# Reading an antibody interface with a HicA toxin

A positively charged arginine on a helix faces both antibody chains at this site, with a second arginine on a nearby strand. The target is a bacterial HicA family toxin from a type II toxin-antitoxin system, and the binder is an antibody Fv. Every structure and binding change here is computed by a model, not measured.

Target sequence: MTRKAKLYAKARVNPRGLRFAEFVALVKAFGFAFDHQTGSHRIHKHATIGRIVNVQPASDGKAKAVQVRAFLAIIERYGLSLEDEG

Starting design: VH: QVQLVQSGAEVKKPGSSVKVSCKASGGSFNTVASSWVRQAPGQGLEWMGWILHGSGKTNYAQKFQGRVIITADESSNTAYMELNSLKSEDTAVYYCAKEPQYLDPSDPDSQVPALIIWGQGTMVTVSS VL: DIVLTQTPLSLPVSLGDQASISCRSSQSLLAADGYNELHWYLQKPGQSPKLLIYKASNRYSGVPDRFSGSGSGTDFTLKISRVEAEDLGVYFCSQNLTSRSITFGAGTKLELK

Modelled complex:
């Protein structure tokens, strides 16, 4: 299992356990790229479908679980996959 | 404001094919996905399939798999639905409908994951 | 495929009545983000469908606040607090939980008594 596939599995099992840097890496692995920042909101946009994911660090250096779950819902809704498989 | 304009009504014989067009006008073609939905006379809505515009990836309802081809032409802002091997039960109004991405990008919950822009519909009649 | 069952299929009302329409899903529509991928459309006679409610309870832009959606998992309700003439037509629930299948309920016709 690749590093990206391990991050994806981790996010699905325990979204609260994902570090901020791990969540950023995972979001990029599914084809999202940094678009802009407003305050602490780091908006990432999918290059081909145009949907966005907001990525913010929690106070403990982890990703916000609500944002990890929102990302996972987008992945399933649009049938997105890890880019290195395409 | 984006509007979807579909091609005109068609009368077809059983066994033939139809290709319905759906052109975006009045704004930029800035959408996530185009779906095709049909409605037989006096009946409900039936999803046929969709295309993700950026990737060209398609998914078809199982009922139409093998008979439907959905495509998009980026240069003309037009989506197409082709239905082959027509039968009388394919008589329906065919709609194109789209998920646009014009929501507040700072709030991920503002992205509406639903069909908000609908074409006017195209009546396809299949009779011998 | 996910089957959506709407009840009633016909709902006769007087103007000013409260109306309630049910949509039941054959499986949970709860997505990973904690929201339900259940949407409501109104189709007026001779018109294309229009979105009213998305993700079970969110009113789309321009939809009057007399419309409300509720429910979770498999059971969902659309309510109209005071029916107006412009609300008459056919209401459809729809689900798009995954990319593989989008389905609609059979519709509920809201009509005058």
């Amino acid at each position: 299992m690749t590093r990206k596939a391990k991050l994806y599995a981790k996010a699905r099992v325990n979204p609260r356990g994902l570090r901020f840097a791990e969540f950023v890496a995972l979001v990029k692995a599914f084809g999202f790229a940094f678009d802009h920042q407003t305050g602490s909101h780091r908006i990432h946009k999918h290059a081909t479908i145009g949907r966005i994911v907001n990525v913010q660090p929690a106070s403990d250096g982890k990703a916000k679980a609500v944002q990890v779950r929102a990302f996972l819902a987008i992945i399933e809704r649009y049938g997105l996959s890890l880019e290195d498989e395409g | 404001q984006v509007q979807l304009v579909q091609s005109g009504a068609e009368v077809k014989k059983p066994g033939s094919s139809v290709k319905v067009s759906c052109k975006a006008s009045g704004g930029s073609f800035n959408t996530v996905a185009s779906s095709w939905v049909r409605q037989a006379p006096g009946q409900g809505l039936e999803w046929m399939g969709w295309i993700l515009h950026g990737s060209g990836k398609t998914n078809y309802a199982q009922k139409f798999q093998g008979r439907v081809i959905i495509t998009a032409d980026e240069s003309s802002n037009t989506a197409y639905m082709e239905l082959n091997s027509l039968k009388s039960e394919d008589t329906a109004v065919y709609y194109c409908a789209k998920e646009p991405q014009y929501l507040d990008p700072s709030d991920p919950d503002s992205q509406v994951p639903a069909l908000i822009i609908w074409g006017q519909g195209t009546m396809v009649t299949v009779s011998s | 495929d996910i089957v959506l069952t709407q009840t009633p299929l016909s709902l006769p009302v007087s103007l000013g009545d409260q109306a309630s329409i049910s949509c039941r899903s054959s499986q949970s529509l709860l997505a990973a983000d904690g929201y339900n991928e259940l949407h409501w459309y109104l189709q007026k006679p001779g018109q294309s469908p229009k979105l009213l409610i998305y993700k079970a309870s969110n009113r789309y832009s321009g939809v009057p606040d007399r419309f409300s959606g509720s429910g979770s998992g498999t059971d969902f309700t659309l309510k109209i607090s005071r029916v107006e003439a412009e609300d008459l037509g056919v209401y459809f629930c729809s689900q798009n939980l995954t990319s593989r299948s989008i389905t609609f309920g059979a519709g509920t016709k809201l009509e005058l008594k």

Numbering runs sequentially along each chain. Antibody residues are marked heavy or light; the others belong to the target. At the start, the heavy chain meets the loop at Thr48 and Ile49 and the strand carrying Arg51 and Ile52. The light chain lies along the helix bearing Ala73, Arg77 and Tyr78.

## 1. Light Ala32Gln and Ser99Glu

What do longer polar side chains do in CDR-L1 and CDR-L3? Computed binding stays about level, and the starting design is kept. Light Gln32 retains Leu72 but loses Ala73. Light Glu99 preserves the serine's backbone hydrogen bond with Arg77 and extends its packing from Tyr78 to Arg77 and Gly79. Gains and losses may cancel.

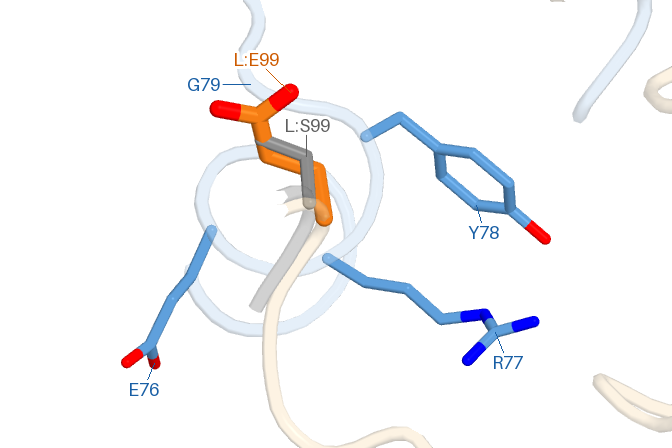
Light Ser99Glu near target Glu76, Arg77, Tyr78 and Gly79, with the old side chain gray, the new one orange and the target blue. The close-ups each come from a single predicted structure, whose polar contacts are dashed; the text follows the consensus of the predictions, so the two can differ.

## 2. Heavy Pro108Ile

How does isoleucine fare at this CDR-H3 position? The mutant is predicted to be roughly neutral and is set aside. The proline has no consistent contact, whereas isoleucine rests against Ile52. However, heavy Gln111 loses its hydrogen bond to that residue's backbone, possibly offsetting the added packing.

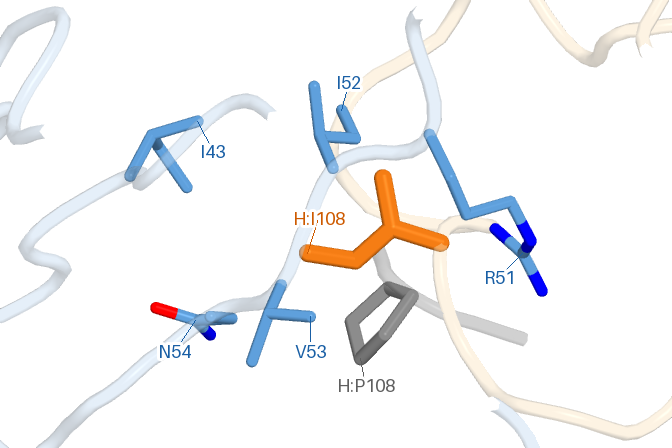
Heavy Pro108Ile with target Ile43, Arg51, Ile52, Val53 and Asn54.

## 3. Heavy Gly54Thr and Gln111Glu

What follows from threonine in CDR-H2 and an acid in CDR-H3? The pair is computed to be unfavorable. Originally, heavy Gly54 makes a backbone hydrogen bond with Thr48, while heavy Gln111 lies against Arg51 and bonds to Ile52's backbone. The mutant cannot be placed reliably, and neither change can be singled out.

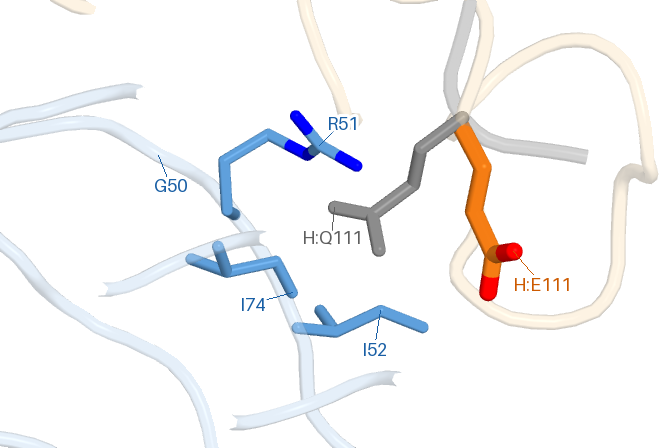
Heavy Gln111Glu with target Gly50, Arg51, Ile52 and Ile74.

## 4. Light Ala31Arg

And arginine in CDR-L1? It brings a predicted loss. The alanine only grazes Ala73, and the mutant's position on the target is uncertain. A long cation may sit poorly near Arg77, though no modelled contact confirms this.

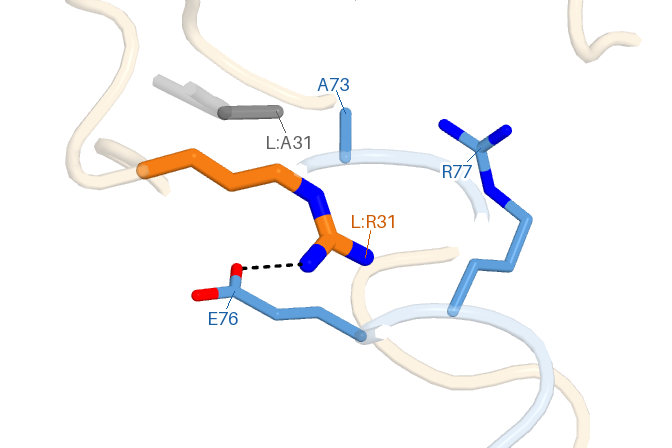
Light Ala31Arg with target Ala73, Glu76 and Arg77.

## 5. Heavy Glu99Leu and light Leu97Phe

How do hydrophobic replacements in both CDR3 loops behave? They are predicted to destabilize the complex greatly. Heavy Glu99 forms salt bridges with Arg51 and Arg77 and hydrogen-bonds to Tyr78, while light Leu97 merely brushes Glu76 and Arg77. No dependable binding geometry emerges for the mutant. Removing the acid is a plausible cause, but the changes are not separated.

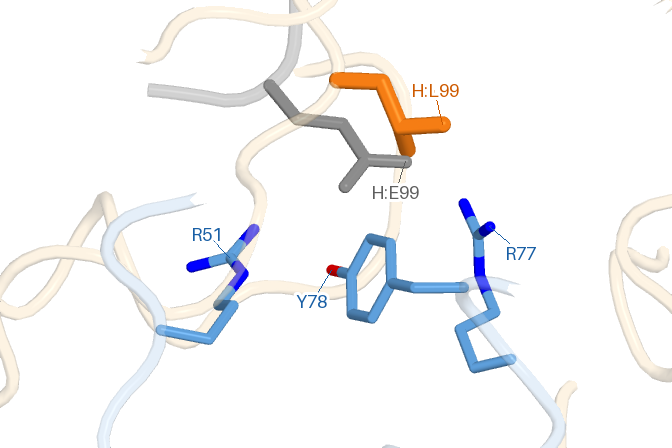
Heavy Glu99Leu, laid onto the earlier design's pose, with target Arg51, Arg77 and Tyr78.

## 6. Light Asn96Asp

What happens when a CDR-L3 amide becomes an acid? Computed binding goes up sharply, making this the best design so far. Aspartate keeps the asparagine's backbone hydrogen bond to Arg77 and adds a salt bridge. It likely works by supplying a complementary charge with almost no change of shape.

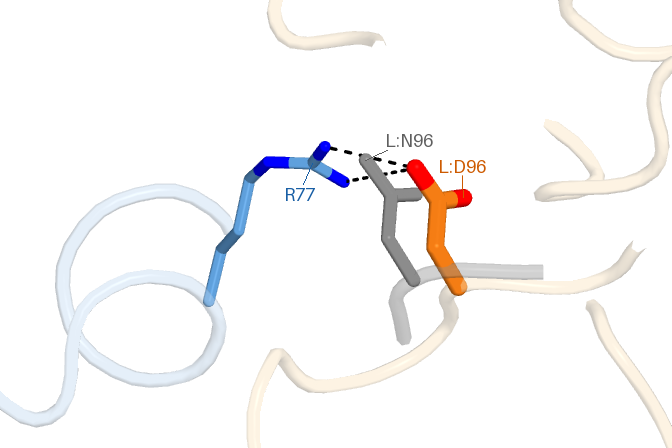
Light Asn96Asp with target Arg77.

## 7. Heavy Glu99Asp

What does shortening this CDR-H3 acid do? It is predicted to stabilize the complex and is carried forward. Aspartate keeps the salt bridge to Arg51 but gives up Arg77 and Tyr78. Heavy Gln101 now packs against Arg51 and bonds to Ile52's backbone, and heavy Asp109 reaches Gln67. With light Asp96 already serving Arg77, the shorter acid may let the loop settle better.

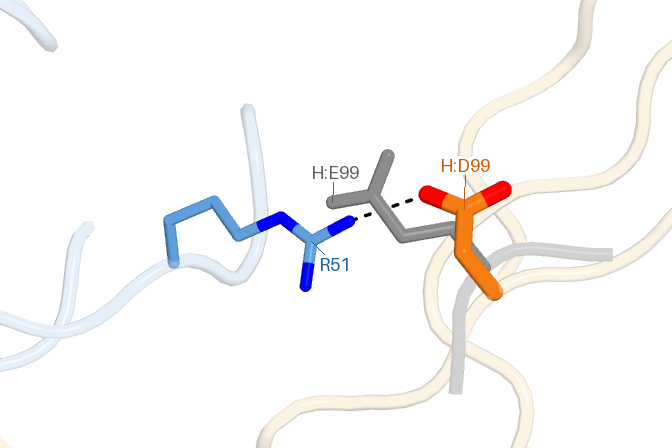
Heavy Glu99Asp with target Arg51, the old binder laid onto the new pose.

## 8. Heavy Pro113Ser

What if a proline late in CDR-H3 becomes serine? The result is a large predicted loss. The proline hardly reaches Arg77, whereas serine hydrogen-bonds to it and to Arg51. Yet heavy Gln101 lets go of Arg51 and Ile52's backbone. The rigid proline may support a loop shape worth more than the new bonds.

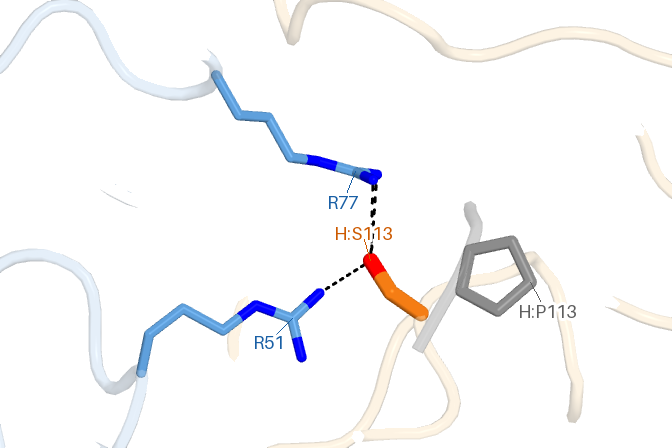
Heavy Pro113Ser with target Arg51 and Arg77.

## 9. Light Ala32Leu

How does leucine compare with alanine in CDR-L1? Computed binding goes down. Leucine keeps Leu72 but trades Ala73 for Glu76, putting a nonpolar group beside an acid. Alanine seems to fit this helix face better, although glutamine in mutant 1 also loses Ala73 without a net penalty.

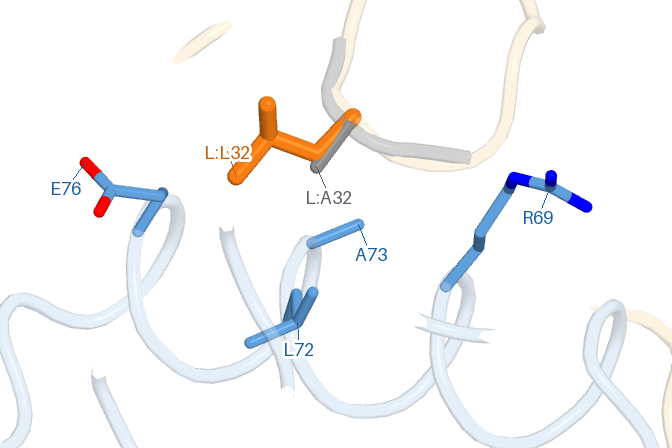
Light Ala32Leu with target Arg69, Leu72, Ala73 and Glu76.

## 10. Heavy Pro100Phe

What does an aromatic ring do early in CDR-H3? The change is computed to be unfavorable. Both proline and phenylalanine hydrogen-bond to Arg51 through their backbone, and the ring adds no target contact. The contacts offer no clear explanation.

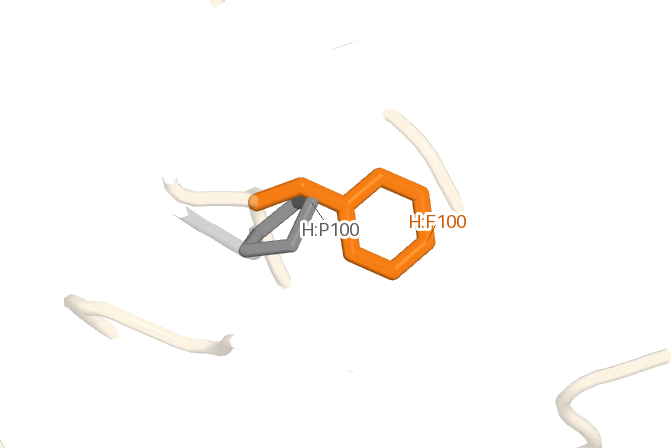
Heavy Pro100Phe, with no target residue close enough to draw.

## 11. Heavy Tyr102Trp

How does a larger ring fare further along CDR-H3? It is predicted to destabilize the complex strongly. Tyrosine lies against Ile52, but tryptophan meets Arg51 instead. The antibody shifts, and heavy Gln101 loses its hold on both residues, suggesting that tryptophan cannot occupy the tyrosine's place.

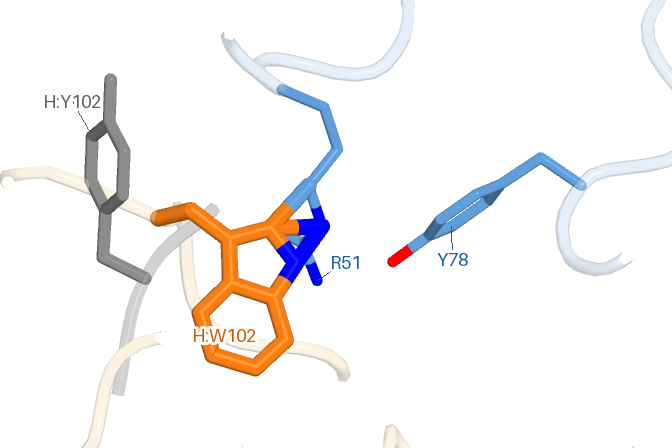
Heavy Tyr102Trp with target Arg51 and Tyr78, the old binder laid onto the new pose.

## 12. Heavy Ser55Asn and light Asp96Glu

What comes of lengthening residues in CDR-H2 and CDR-L3? Together they give a predicted loss. Heavy Asn55 still touches Thr48 but lacks the serine's hydrogen bond to its backbone. Light Glu96 keeps the salt bridge and backbone bond to Arg77 but loses packing there. Heavy Gln101 also releases Arg51 and Ile52. Either change could be responsible.

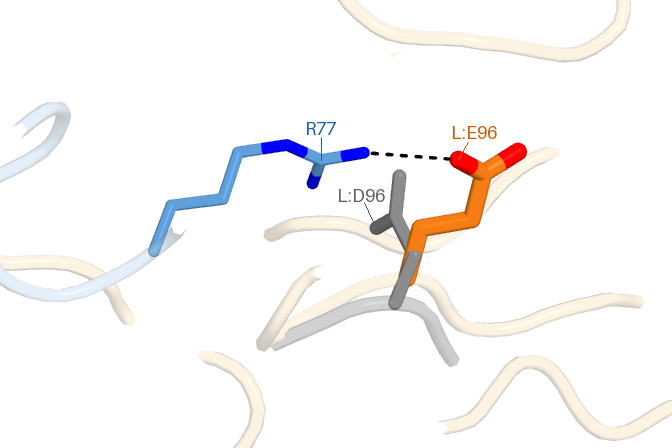
Light Asp96Glu with target Arg77.

## 13. Heavy Pro100Tyr and light Glu37Arg

What about tyrosine in CDR-H3 with a charge reversal in CDR-L1? The pair is computed to be favorable and becomes the best design so far. Heavy Tyr100 keeps the backbone bond to Arg51. Light Arg37 packs against Arg77, which the glutamate scarcely touches. Arginines can stack despite their like charges, and light Asp96 may ease the repulsion. Neither change is tested alone, so the credit is shared.

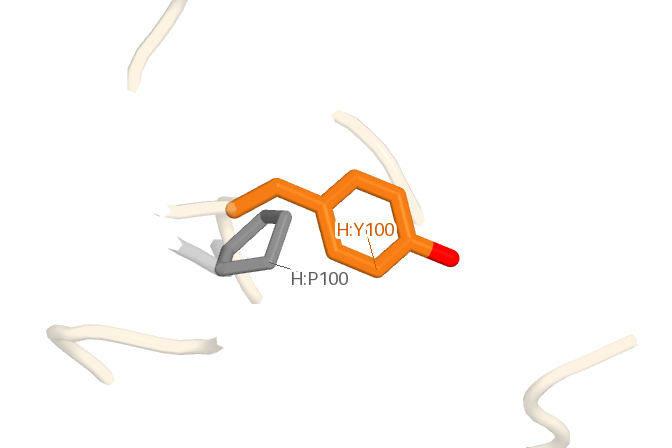
Heavy Pro100Tyr, with no target residue near enough to show.

## 14. Heavy Gln101Arg

How does arginine behave at this CDR-H3 position? Computed binding falls steeply. Glutamine hydrogen-bonds to the backbones of Gly50 and Ile52 and packs against Arg51 and Ile52. Arginine only rests on Gly50 and brings its charge near Lys45. Lost bonds and repulsion probably both contribute.

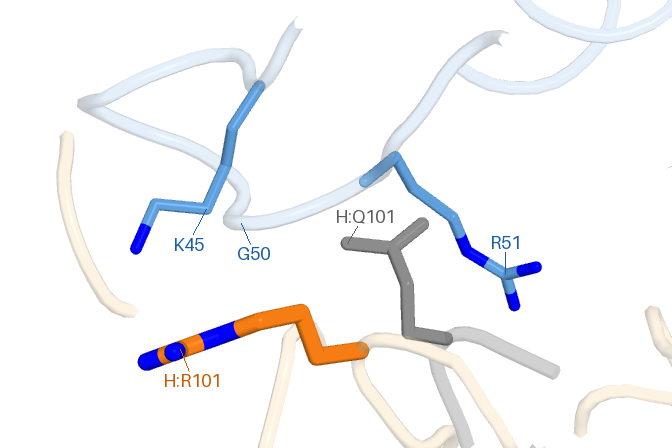
Heavy Gln101Arg with target Lys45, Gly50 and Arg51, the old binder laid onto the new pose.

## 15. Heavy Tyr102Arg

What if the neighboring tyrosine becomes arginine? This is computed to be highly unfavorable. Packing on Ile52 dwindles, the antibody moves, and heavy Tyr100 loses its bond to Arg51. A flexible, charged chain seems a poor substitute for a ring against a hydrophobic residue.

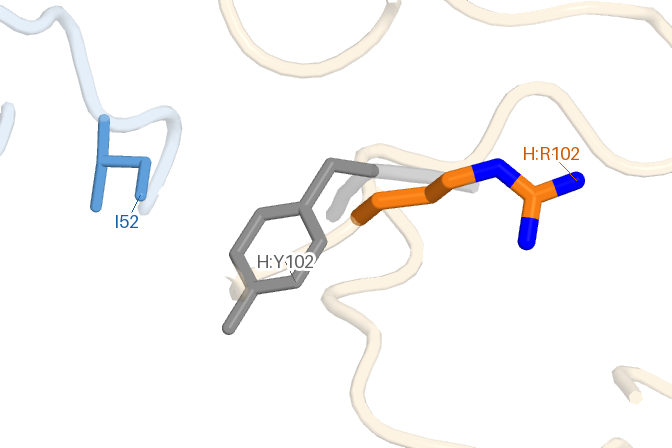
Heavy Tyr102Arg with target Ile52.

## 16. Heavy Tyr102Ile

And a branched hydrophobic residue there? The predicted loss is large. Isoleucine makes only glancing contact with Ile52, heavy Tyr100 releases Arg51, and heavy Asp99 switches from Arg51 to Arg77. Hydrophobic character alone appears insufficient.

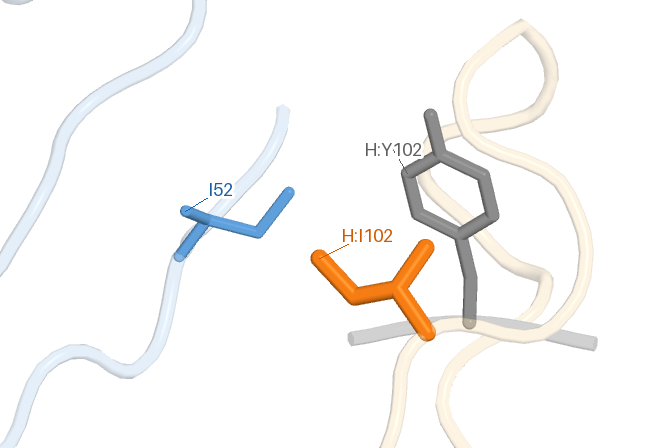
Heavy Tyr102Ile with target Ile52.

## 17. Heavy Tyr102Phe

What does removing just the hydroxyl do? It is predicted to destabilize the complex severely. Phenylalanine leaves Ile52 without finding a lasting partner, the antibody shifts, and hydrogen bonds to Thr48, Gly50 and Arg51 disappear. The hydroxyl may help position the loop, but it makes no modelled hydrogen bond to the target, so its role is unexplained.

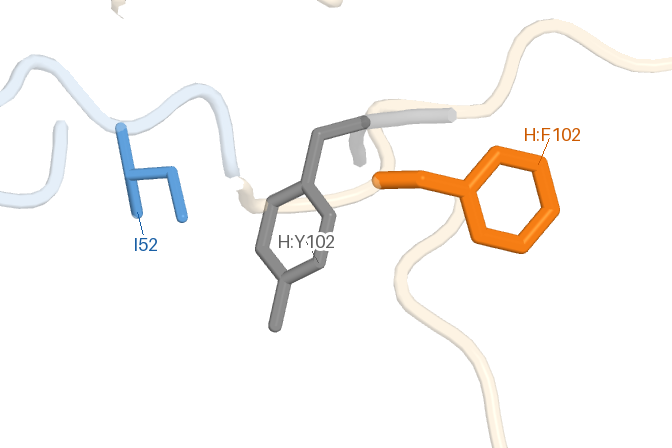
Heavy Tyr102Phe with target Ile52.

## 18. Light Ala32Gly and Arg37Glu

How does CDR-L1 respond to a glycine and its original acid? Computed binding drops substantially. Light Gly32 loses the alanine's packing on Leu72 and Ala73 and only skims Arg69. Light Glu37 gives up the arginine's packing on Arg77 and forms no salt bridge. Both thin the contact with the helix, but their shares are unknown.

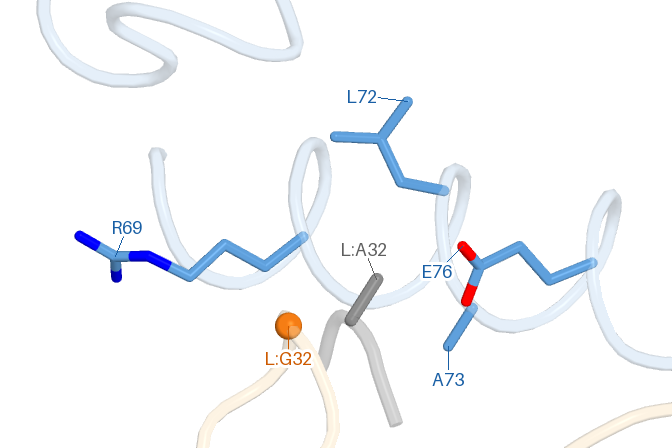
Light Ala32Gly with target Arg69, Leu72, Ala73 and Glu76.

## What this target wants

The best design overall is mutant 13, carrying heavy Glu99Asp and Pro100Tyr with light Glu37Arg and Asn96Asp. Its interface is modelled confidently, with a large predicted gain over the start.

Final design: VH: QVQLVQSGAEVKKPGSSVKVSCKASGGSFNTVASSWVRQAPGQGLEWMGWILHGSGKTNYAQKFQGRVIITADESSNTAYMELNSLKSEDTAVYYCAKDYQYLDPSDPDSQVPALIIWGQGTMVTVSS VL: DIVLTQTPLSLPVSLGDQASISCRSSQSLLAADGYNRLHWYLQKPGQSPKLLIYKASNRYSGVPDRFSGSGSGTDFTLKISRVEAEDLGVYFCSQDLTSRSITFGAGTKLELK

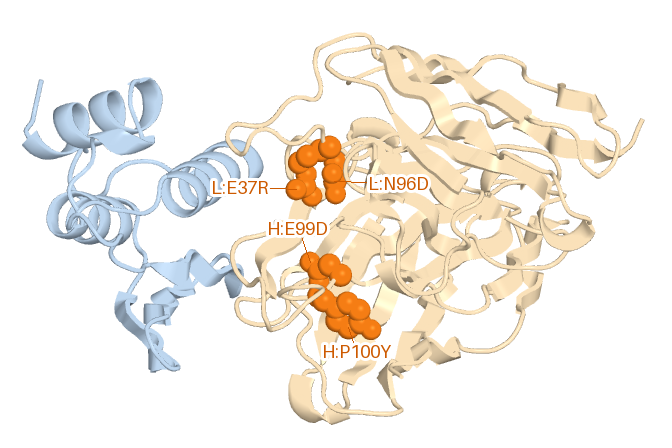
The whole final complex, with the target pale blue, the binder pale orange and side chains that differ from the start as orange spheres.

The predictions favor a short acid for each of the two arginines: light Asp96 for Arg77 and heavy Asp99 for Arg51. Along the strand, they favor the neutral amide of heavy Gln101 for backbone hydrogen bonds and specifically tyrosine at heavy 102 against Ile52, with heavy Pro113 retained. Small residues appear to suit the edges, with light Ala32 on the helix and heavy Ser55 at Thr48. Heavy Tyr100 and light Arg37 are supported only as a pair.

The predictions argue against arginine at light 31 or heavy 101, against every tested replacement of heavy Tyr102, and against adding contacts at the expense of CDR-H3's hold on Gly50, Arg51 and Ile52.